# Side-chain swaps in a nanobody against a Bacteroidota response regulator

The target was a response regulator transcription factor from Bacteroidota, or possibly one domain of it.

Target sequence: MTKKLLICDDDINIIEMLEIVLDDTPIEIITETDSKKVFDLIKERTPNLVLLDLWMPVVSGDQVLRQIRESEQIGDLPVLIMSAAQDGKEVAMRSGADGYIAKPFDIDELIAKVEELIGMN

Starting nanobody, numbered sequentially rather than by an antibody scheme: EVQVVESGGGLVQPGGSLRLSCAASGFSSDYRLLLVGWYRQAPGNQHERVAIIRDSGTTRYPDSVKGRFTISRDNAKNTGYLQMNSLKSEDTAVYYCATAWTSSSDEYLLYWGQGTQVTVSS

A model of the two together, with the target as the first chain:
């Protein structure tokens, strides 16, 4: 079974760097820069984990996470929050995230958390 | 001007060695090199990662090159290296360097070089 990771971050450099970092894993990477599309993409592609930036224009990551948690179909989907915000960990945990990574992030820590939450450890 | 330049490619016989360099220049001191990766592409194939080294010093290699290739980095020079030993004809490809960077202001940048040809042929 190929595990699928949906990454949503409006910074294309982060997206490309994460693709490079995770290329050594058997994880299928799905990327999106527009937070408004994330909920529909989850239903279309059925990812096993969502990696979600908090600060994004129009719809913030905590708003996307709230939408996920309020859904009966996908409310239990694992979500890893990534943020540079000063109170980002507190916001992530309060919003129901399954994990948190600070920006700038430690690449080894990121890989370990993704593998843990996506169910590969 | 920001540049990432590969060098060290060439023609070598099977069993030979080459050392590739990936030199990054033009970055302000506010930026730190997080990662150097080497990728290769033979005609008709997709890119294959052949080595990665992180700022922690952790390295990863696919089985196809493990034990033959060694990646290293010199942070003072913002340069990555790929030592390629026991080369085989299937190692023939254009080799690309990727560098990932961060700054104190949480800016992330990714730069690719233009590629250097490695040809392994008798």
């Amino acid at each position: 079974m190929t595990k699928k990771l949906l990454i949503c971050d409006d910074d294309i450099n982060i997206i490309e760097m994460l693709e490079i970092v995770l290329d050594d894993t058997p994880i299928e990477i799905i990327t999106e820069t527009d937070s408004k599309k994330v909920f529909d993409l989850i239903k279309e592609r059925t990812p096993n984990l969502v990696l979600l930036d908090l600060w994004m224009p129009v719809v913030s990551g905590d708003q996307v996470l709230r939408q996920i948690r309020e859904s009966e179909q996908i409310g239990d989907l694992p979500v890893l929050i990534m943020s540079a915000a000063q109170d980002g960990k507190e916001v992530a945990m309060r919003s129901g995230a399954d994990g948190y990574i600070a920006k700038p992030f430690d690449i080894d820590e990121l890989i370990a958390k993704v593998e843990e939450l996506i169910g590969m450890n | 001007e920001v540049q990432v330049v590969e060098s060290g490619g060439g023609l070598v016989q099977p069993g030979g060695s080459l050392r590739l360099s990936c030199a990054a220049s033009g970055f302000s001191s506010d930026y730190r090199l997080l990662l150097v990766g080497w990728y290769r592409q033979a005609p008709g194939n997709q890119h294959e990662r052949v080595a990665i080294i992180r700022d922690s010093g952790t390295t990863r290699y696919p089985d196809s090159v493990k034990g033959r290739f060694t990646i290293s980095r010199d942070n003072a020079k913002n340069t990555g290296y790929l030592q390629m030993n026991s080369l085989k004809s299937e190692d023939t490809a254009v080799y690309y360097c990727a560098t990932a960077w961060t700054s104190s202001s949480d800016e992330y940048l990714l730069y690719w070089g233009q590629g250097t040809q490695v040809t392994v042929s008798s």

Every structure and every effect on binding described here was a computational prediction, not a measurement.

## Design 1: R54E

The swap R54E reversed a charge in the binder's CDR2, where Arg54 lay against target Ile107 and formed a salt bridge with target Asp108. The binder with R54E was predicted to bind less avidly than the starting design, which remained the incumbent.

The variant could not be placed reliably on the target. A likely reason was that glutamate gave up the salt bridge and brought a negative charge close to that of Asp108.

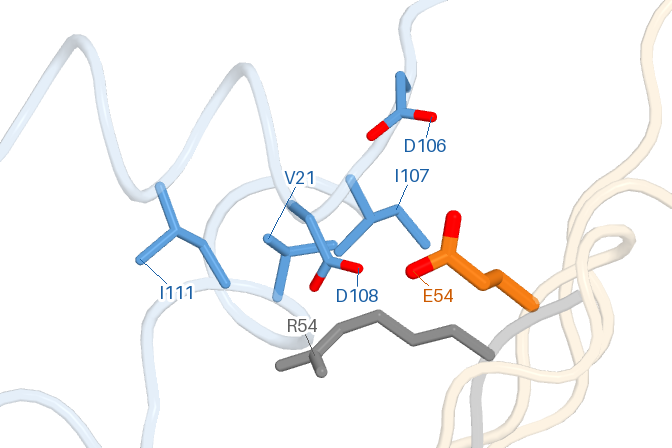
R54E, with the old side chain in gray, the new one in orange, and target residues including Ile107, Asp108 and Ile111 in blue. Dashes in these pictures mark polar contacts in a single prediction; the discussion ignores those that don't recur across predictions.

## Design 2: A98S

Ala98, at the base of the binder's CDR3, only grazed target Ile20, and A98S added a hydroxyl to it. With this swap included, the binder was expected to underperform the incumbent, so alanine stayed.

No dependable binding arrangement emerged. A polar group may have been unwelcome beside the nonpolar Ile20, although so faint a contact explained little.

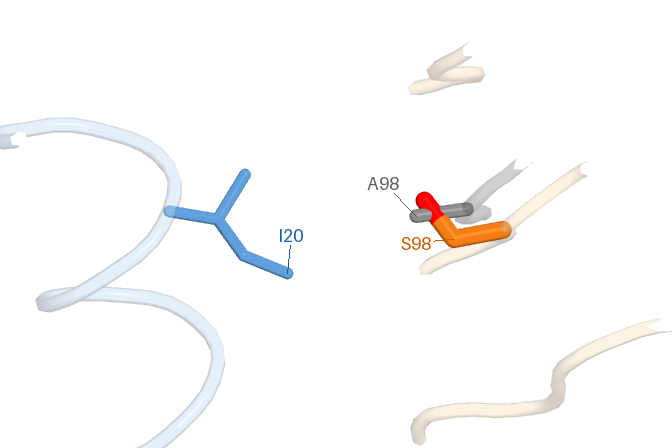
A98S beside target Ile20.

## Design 3: R54Y

R54Y put a neutral aromatic ring in place of binder Arg54, the partner of target Ile107 and Asp108. With this swap, the complex was predicted to form far more readily, and the design became the incumbent.

Tyr54 lost the salt bridge but kept the contact with Ile107 and reached target Ile111 as well. Covering these helix isoleucines with a nonpolar surface was probably worth more than the charge pair, whose attraction had to offset the cost of shedding water.

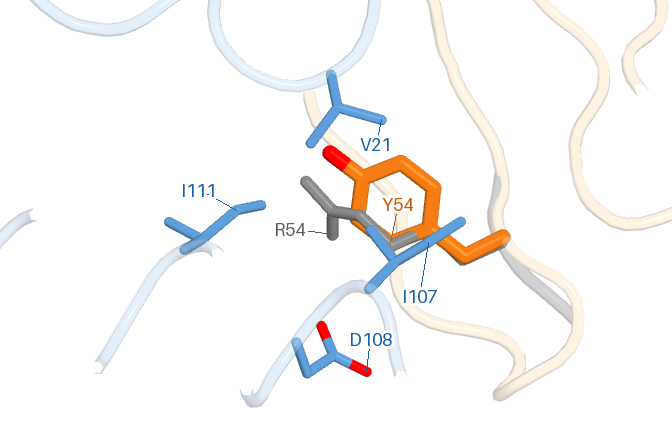
R54Y among target Val21, Ile107, Asp108 and Ile111.

## Design 4: L34F

Leu34 in the binder's CDR1 made only light contact with target Met17 and Ile107, and L34F enlarged it. Modelled binding suffered relative to the incumbent, and the swap was dropped.

Phe34 rested against target Met17, Phe105 and Ile107, while binder Tyr108 gained a contact with target Lys103. These additions did not explain the decline, though the rigid ring may have strained the surrounding fit.

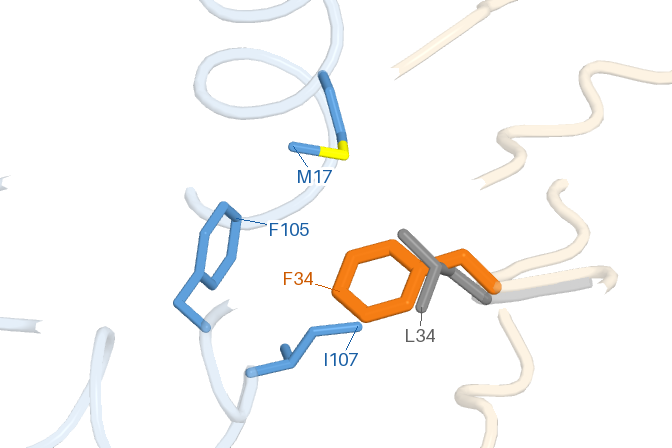
L34F with target Met17, Phe105 and Ile107.

## Design 5: R60I

R60I placed a branched hydrocarbon in the binder's CDR2, where Arg60 lay against target Asp24. When introduced into the incumbent, it severely impaired predicted binding, and arginine was retained.

The modelling did not settle on a trustworthy complex. Isoleucine offered neither positive charge nor hydrogen bonding, which presumably made it a poor neighbor for the acidic Asp24.

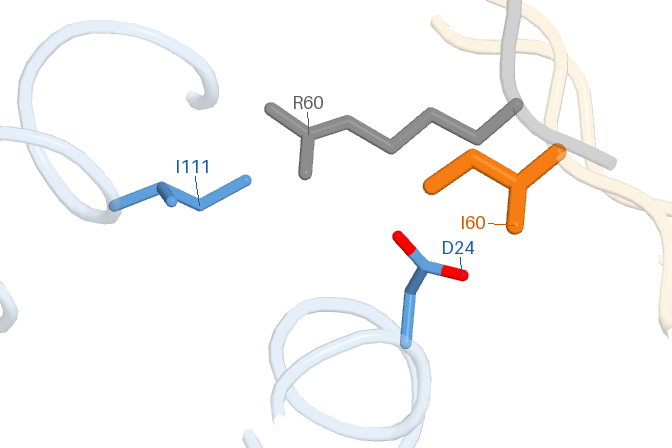
R60I with target Asp24 and Ile111.

## Design 6: D106A

Asp106 in the binder's CDR3 touched Ala84 in a target loop, and D106A trimmed its side chain to a methyl group. The swap raised computed affinity, giving a new incumbent that carried R54Y+D106A.

Ala106 sat against target Lys103 and Pro104 instead. A small nonpolar side chain could plausibly nestle against the proline ring and the lysine's hydrocarbon stem, with no carboxylate to keep hydrated.

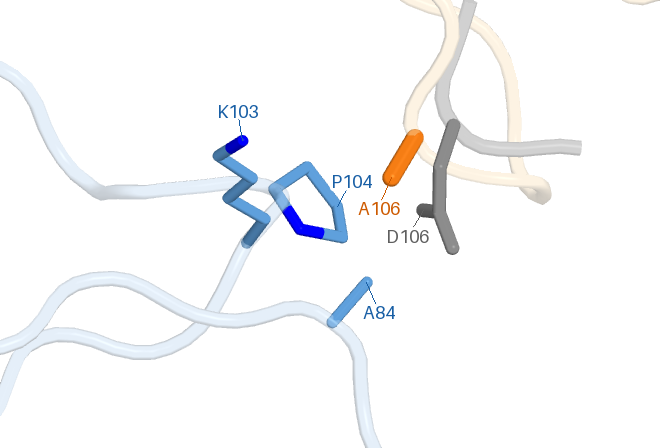
D106A near target Ala84, Lys103 and Pro104.

## Design 7: Y31F

Y31F removed the hydroxyl from binder Tyr31, a CDR1 residue with no persistent target contact. The binder with Y31F was expected to bind less avidly than the incumbent and was set aside.

Phe31 made no lasting contact either, so the interface offered no explanation. The hydroxyl may have helped to shape the binder's own loop.

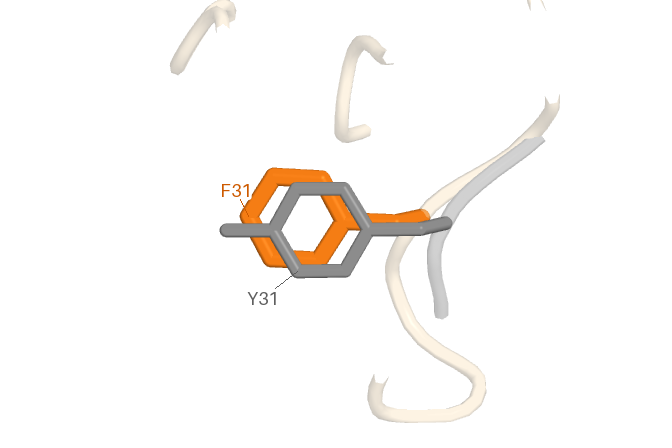
Y31F, with no target residue near enough to be drawn.

## Design 8: Y108N

Y108N replaced a CDR3 ring with a short amide. Binder Tyr108 lay against target Ile14, Met17, Pro104 and Phe105, hydrogen-bonded to the Phe105 backbone, and used its own backbone to bond with target Asn13. As long as it carried Y108N, the binder was predicted to fall far short of the incumbent, so tyrosine stayed.

Asn108 kept the contacts with Met17, Pro104 and Phe105 but lost Asn13 and Ile14. Elsewhere, binder Tyr39 met target Ile20, while binder Leu35, Tyr54 and Ser56 parted from target Ile107, Ile111 and Asp108, respectively. The large ring therefore seemed both to fill a nonpolar site and to seat the rest of the binder.

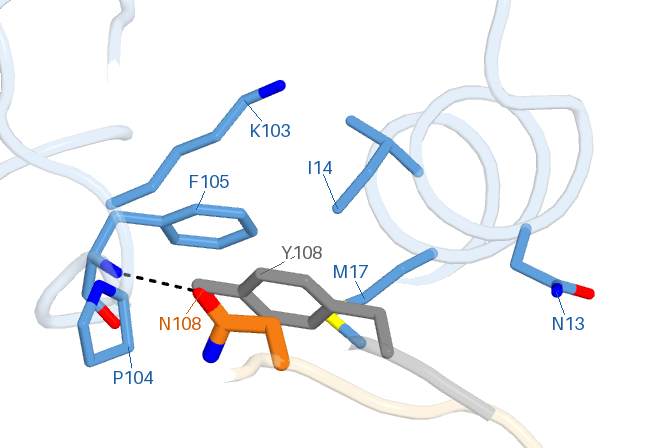
Y108N among target Asn13, Ile14, Met17, Pro104 and Phe105.

## Design 9: Y54L

Binder Tyr54 covered target Ile107 and Ile111, and Y54L exchanged it for a smaller, aliphatic residue. After this swap, the complex was expected to form more readily, and the design became the incumbent, carrying Leu54 and Ala106.

Leu54 held only Ile107. However, binder Tyr39 gained contact with target Ile20, and binder Ile52 with target Ile20 and Val21, while binder Leu35 eased away from Ile20 and Ile107. Leucine probably preserved the nonpolar character of the position while letting neighboring residues settle closer to the target.

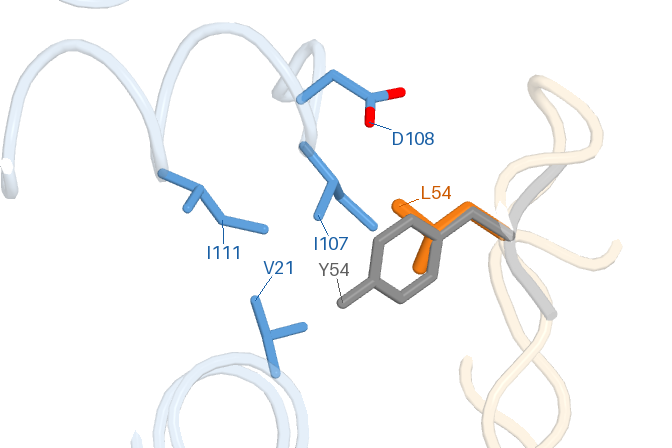
Y54L among target Val21, Ile107, Asp108 and Ile111.

## Design 10: L54K

L54K returned a positive charge to the place where binder Leu54 touched target Ile107. Predicted binding suffered greatly, and the incumbent stood.

Lys54 still touched Ile107 and formed a salt bridge with target Asp108, but hydrogen bonds from binder Thr58 to Asp108 and from binder Trp112 to target Glu16 disappeared. Taken with arginine and glutamate, lysine suggested that this site preferred a neutral, hydrophobic side chain to either charge, even with a salt bridge available.

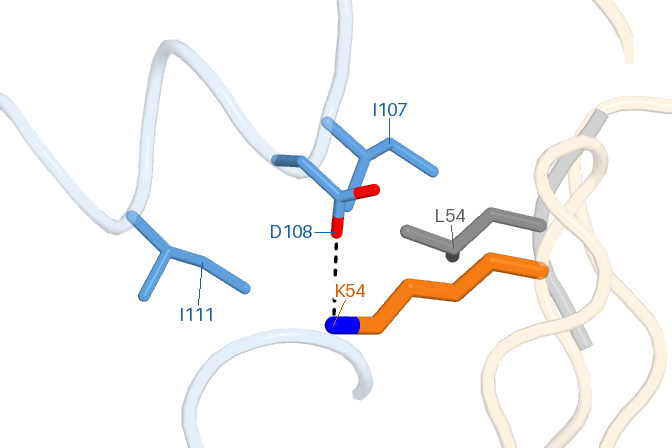
L54K beside target Ile107, Asp108 and Ile111.

## Design 11: L109W

Leu109 in the binder's CDR3 merely brushed target Asn13, and L109W gave the position a bulky indole ring. Introducing it into the incumbent impaired modelled binding, so it was not kept.

Trp109 remained at the fringe of Asn13, although the backbone of binder Leu110 gained a hydrogen bond to that residue. The extra bulk found no new target surface, and the contacts left the decline unexplained.

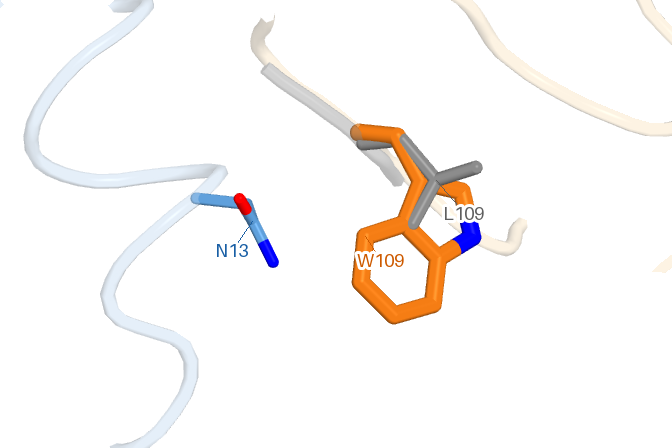
L109W near target Asn13.

## Design 12: A106D

A106D restored the original aspartate where binder Ala106 rested against target Lys103 and Pro104. Its effect was to lower predicted affinity, and the incumbent kept alanine.

Binder Asp106 barely reached Pro104 and formed no salt bridge with Lys103, despite their opposite charges. This agreed with design 6 and suggested that the preference for alanine held with either tyrosine or leucine at binder position 54.

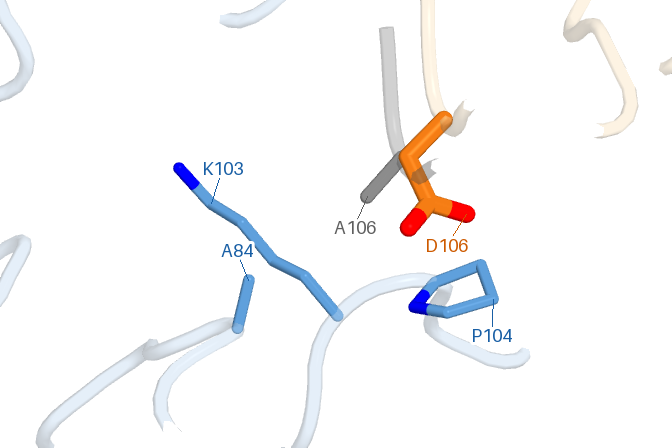
A106D near target Ala84, Lys103 and Pro104.

## Design 13: L35N

Leu35 in the binder's CDR1 lightly touched target Met17, Ile20, Val21 and Ile107, and L35N substituted a polar residue of similar size. The resulting binder was predicted to bind far less avidly than the incumbent and was discarded.

Its position on the target was uncertain. Although leucine's contacts were slight, all were with nonpolar residues, so an amide there would probably have been buried without hydrogen-bonding partners.

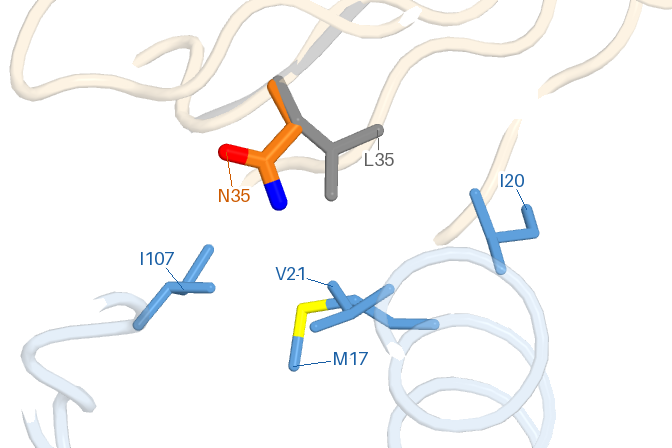
L35N, laid onto the earlier design's pose, with target Met17, Ile20, Val21 and Ile107.

## Design 14: L109H

L109H put a polar ring in place of binder Leu109, which skimmed target Asn13. With histidine included, the binder was expected to underperform the incumbent, and leucine stayed.

His109 made the same marginal contact, which did not account for the difference. Since tryptophan had also fallen short, leucine may have served mainly to support the conformation of CDR3.

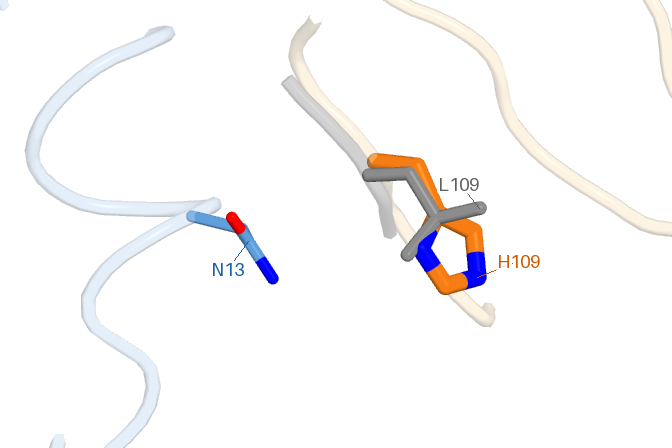
L109H near target Asn13.

## Design 15: A106Q

A106Q lengthened binder Ala106, the neighbor of target Lys103 and Pro104, into a neutral amide. The complex was predicted to form less readily than the incumbent's, so the swap was not carried forward.

Gln106 retained only Pro104, and binder Tyr108 lost its own contact with that proline. Because glutamine carried no charge, size or polarity seemed to matter at this position as well.

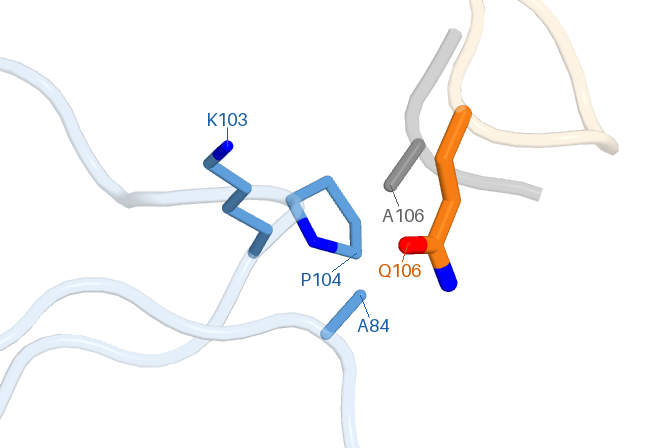
A106Q with target Ala84, Lys103 and Pro104.

## Design 16: R60T

In the incumbent, binder Arg60 both touched target Asp24 and formed a salt bridge with it. R60T substituted a short, neutral, polar side chain. Computed binding suffered, and arginine remained.

Thr60 touched Asp24 without the charge pair. Binder Arg49 gained a salt bridge with target Asp23 but lost its hydrogen bond to the target Ile20 backbone. Binder Leu34 and Leu35 gained contacts with target Ile107 and Ile20, respectively, while binder Ile52 left target Val21. This rearrangement apparently could not replace a long, positive side chain, which the isoleucine variant had also lacked.

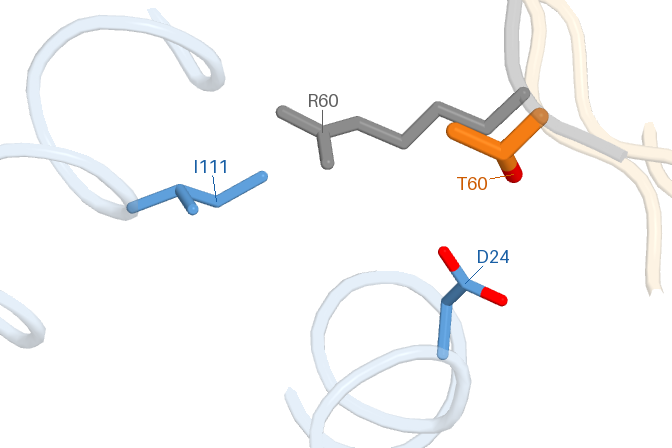
R60T with target Asp24 and Ile111.

## Design 17: Y108Q

Y108Q placed a flexible amide where binder Tyr108 spanned target Asn13, Ile14 and Met17 on a helix and Pro104 and Phe105 on a loop. When introduced, it sharply impaired predicted binding, leaving the incumbent unchanged.

No reliable model of the complex resulted. Glutamine, like asparagine, could form hydrogen bonds, so the missing feature was most likely tyrosine's broad aromatic surface.

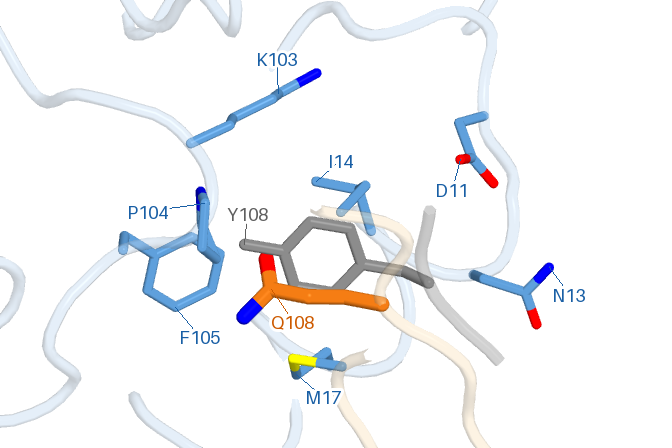
Y108Q among target residues including Asn13, Ile14, Met17, Pro104 and Phe105.

## Design 18: A106E

A106E installed a long acidic side chain where binder Ala106 met target Lys103 and Pro104. The swap lowered modelled affinity relative to the incumbent and was not adopted.

Glu106 touched Pro104 without pairing with Lys103, and binder Tyr108 no longer lay against target Phe105. As with glutamine, a longer polar residue appeared to fit the target loop poorly and to disturb the nearby tyrosine.

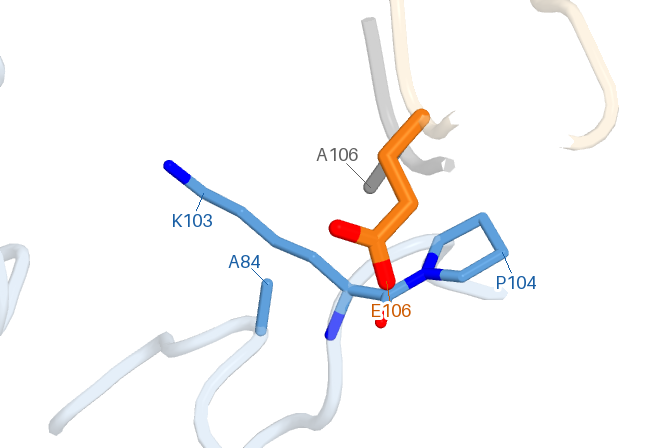
A106E with target Ala84, Lys103 and Pro104.

## The best design and what the target wants

The best of the series was design 9, which differed from the start by R54L+D106A. It was predicted to bind far better than the starting nanobody, and its interface was modelled with confidence.

Final sequence: EVQVVESGGGLVQPGGSLRLSCAASGFSSDYRLLLVGWYRQAPGNQHERVAIILDSGTTRYPDSVKGRFTISRDNAKNTGYLQMNSLKSEDTAVYYCATAWTSSSAEYLLYWGQGTQVTVSS

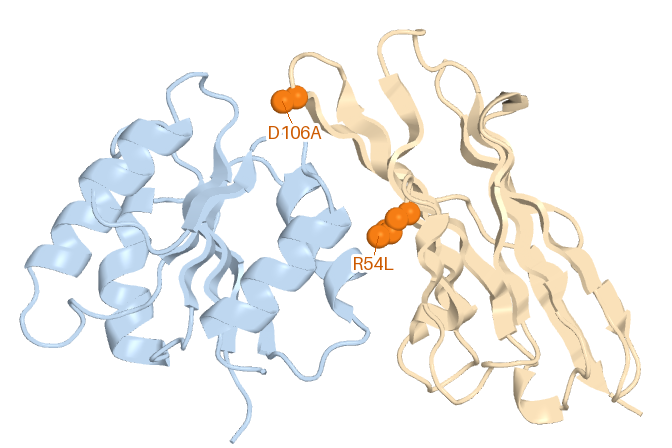
The whole final complex, with the target in pale blue, the binder in pale orange, and the changed side chains, Leu54 and Ala106, as orange spheres.

The predictions favored a binder that covered the target's nonpolar surface. In CDR3, this meant tyrosine at position 108, spanning target Ile14, Met17, Pro104 and Phe105, and a small alanine at 106 against target Lys103 and Pro104. Binder position 54 called for a neutral, hydrophobic residue against target Ile107, with leucine ahead of tyrosine, and position 35 for leucine despite its light contacts. Binder Tyr39, Ile52, Ala100 and Leu110 completed the cover over target Met17, Ile20 and Val21, though none was varied.

Among the polar contacts, the predictions favored arginine at binder position 60, facing target Asp24. Binder Arg49 also paired with Asp24, Ser56 and Thr58 hydrogen-bonded to target Asp108, and Trp112 to target Glu16, but their contributions were not tested separately.

The predictions weighed most heavily against amides at binder positions 35 and 108, lysine at 54 and isoleucine at 60. They also disfavored other charged residues at 54, threonine at 60, larger polar residues at 106, and the swaps tried at 31, 34, 98 and 109. An added contact or salt bridge did not by itself mean stronger predicted binding.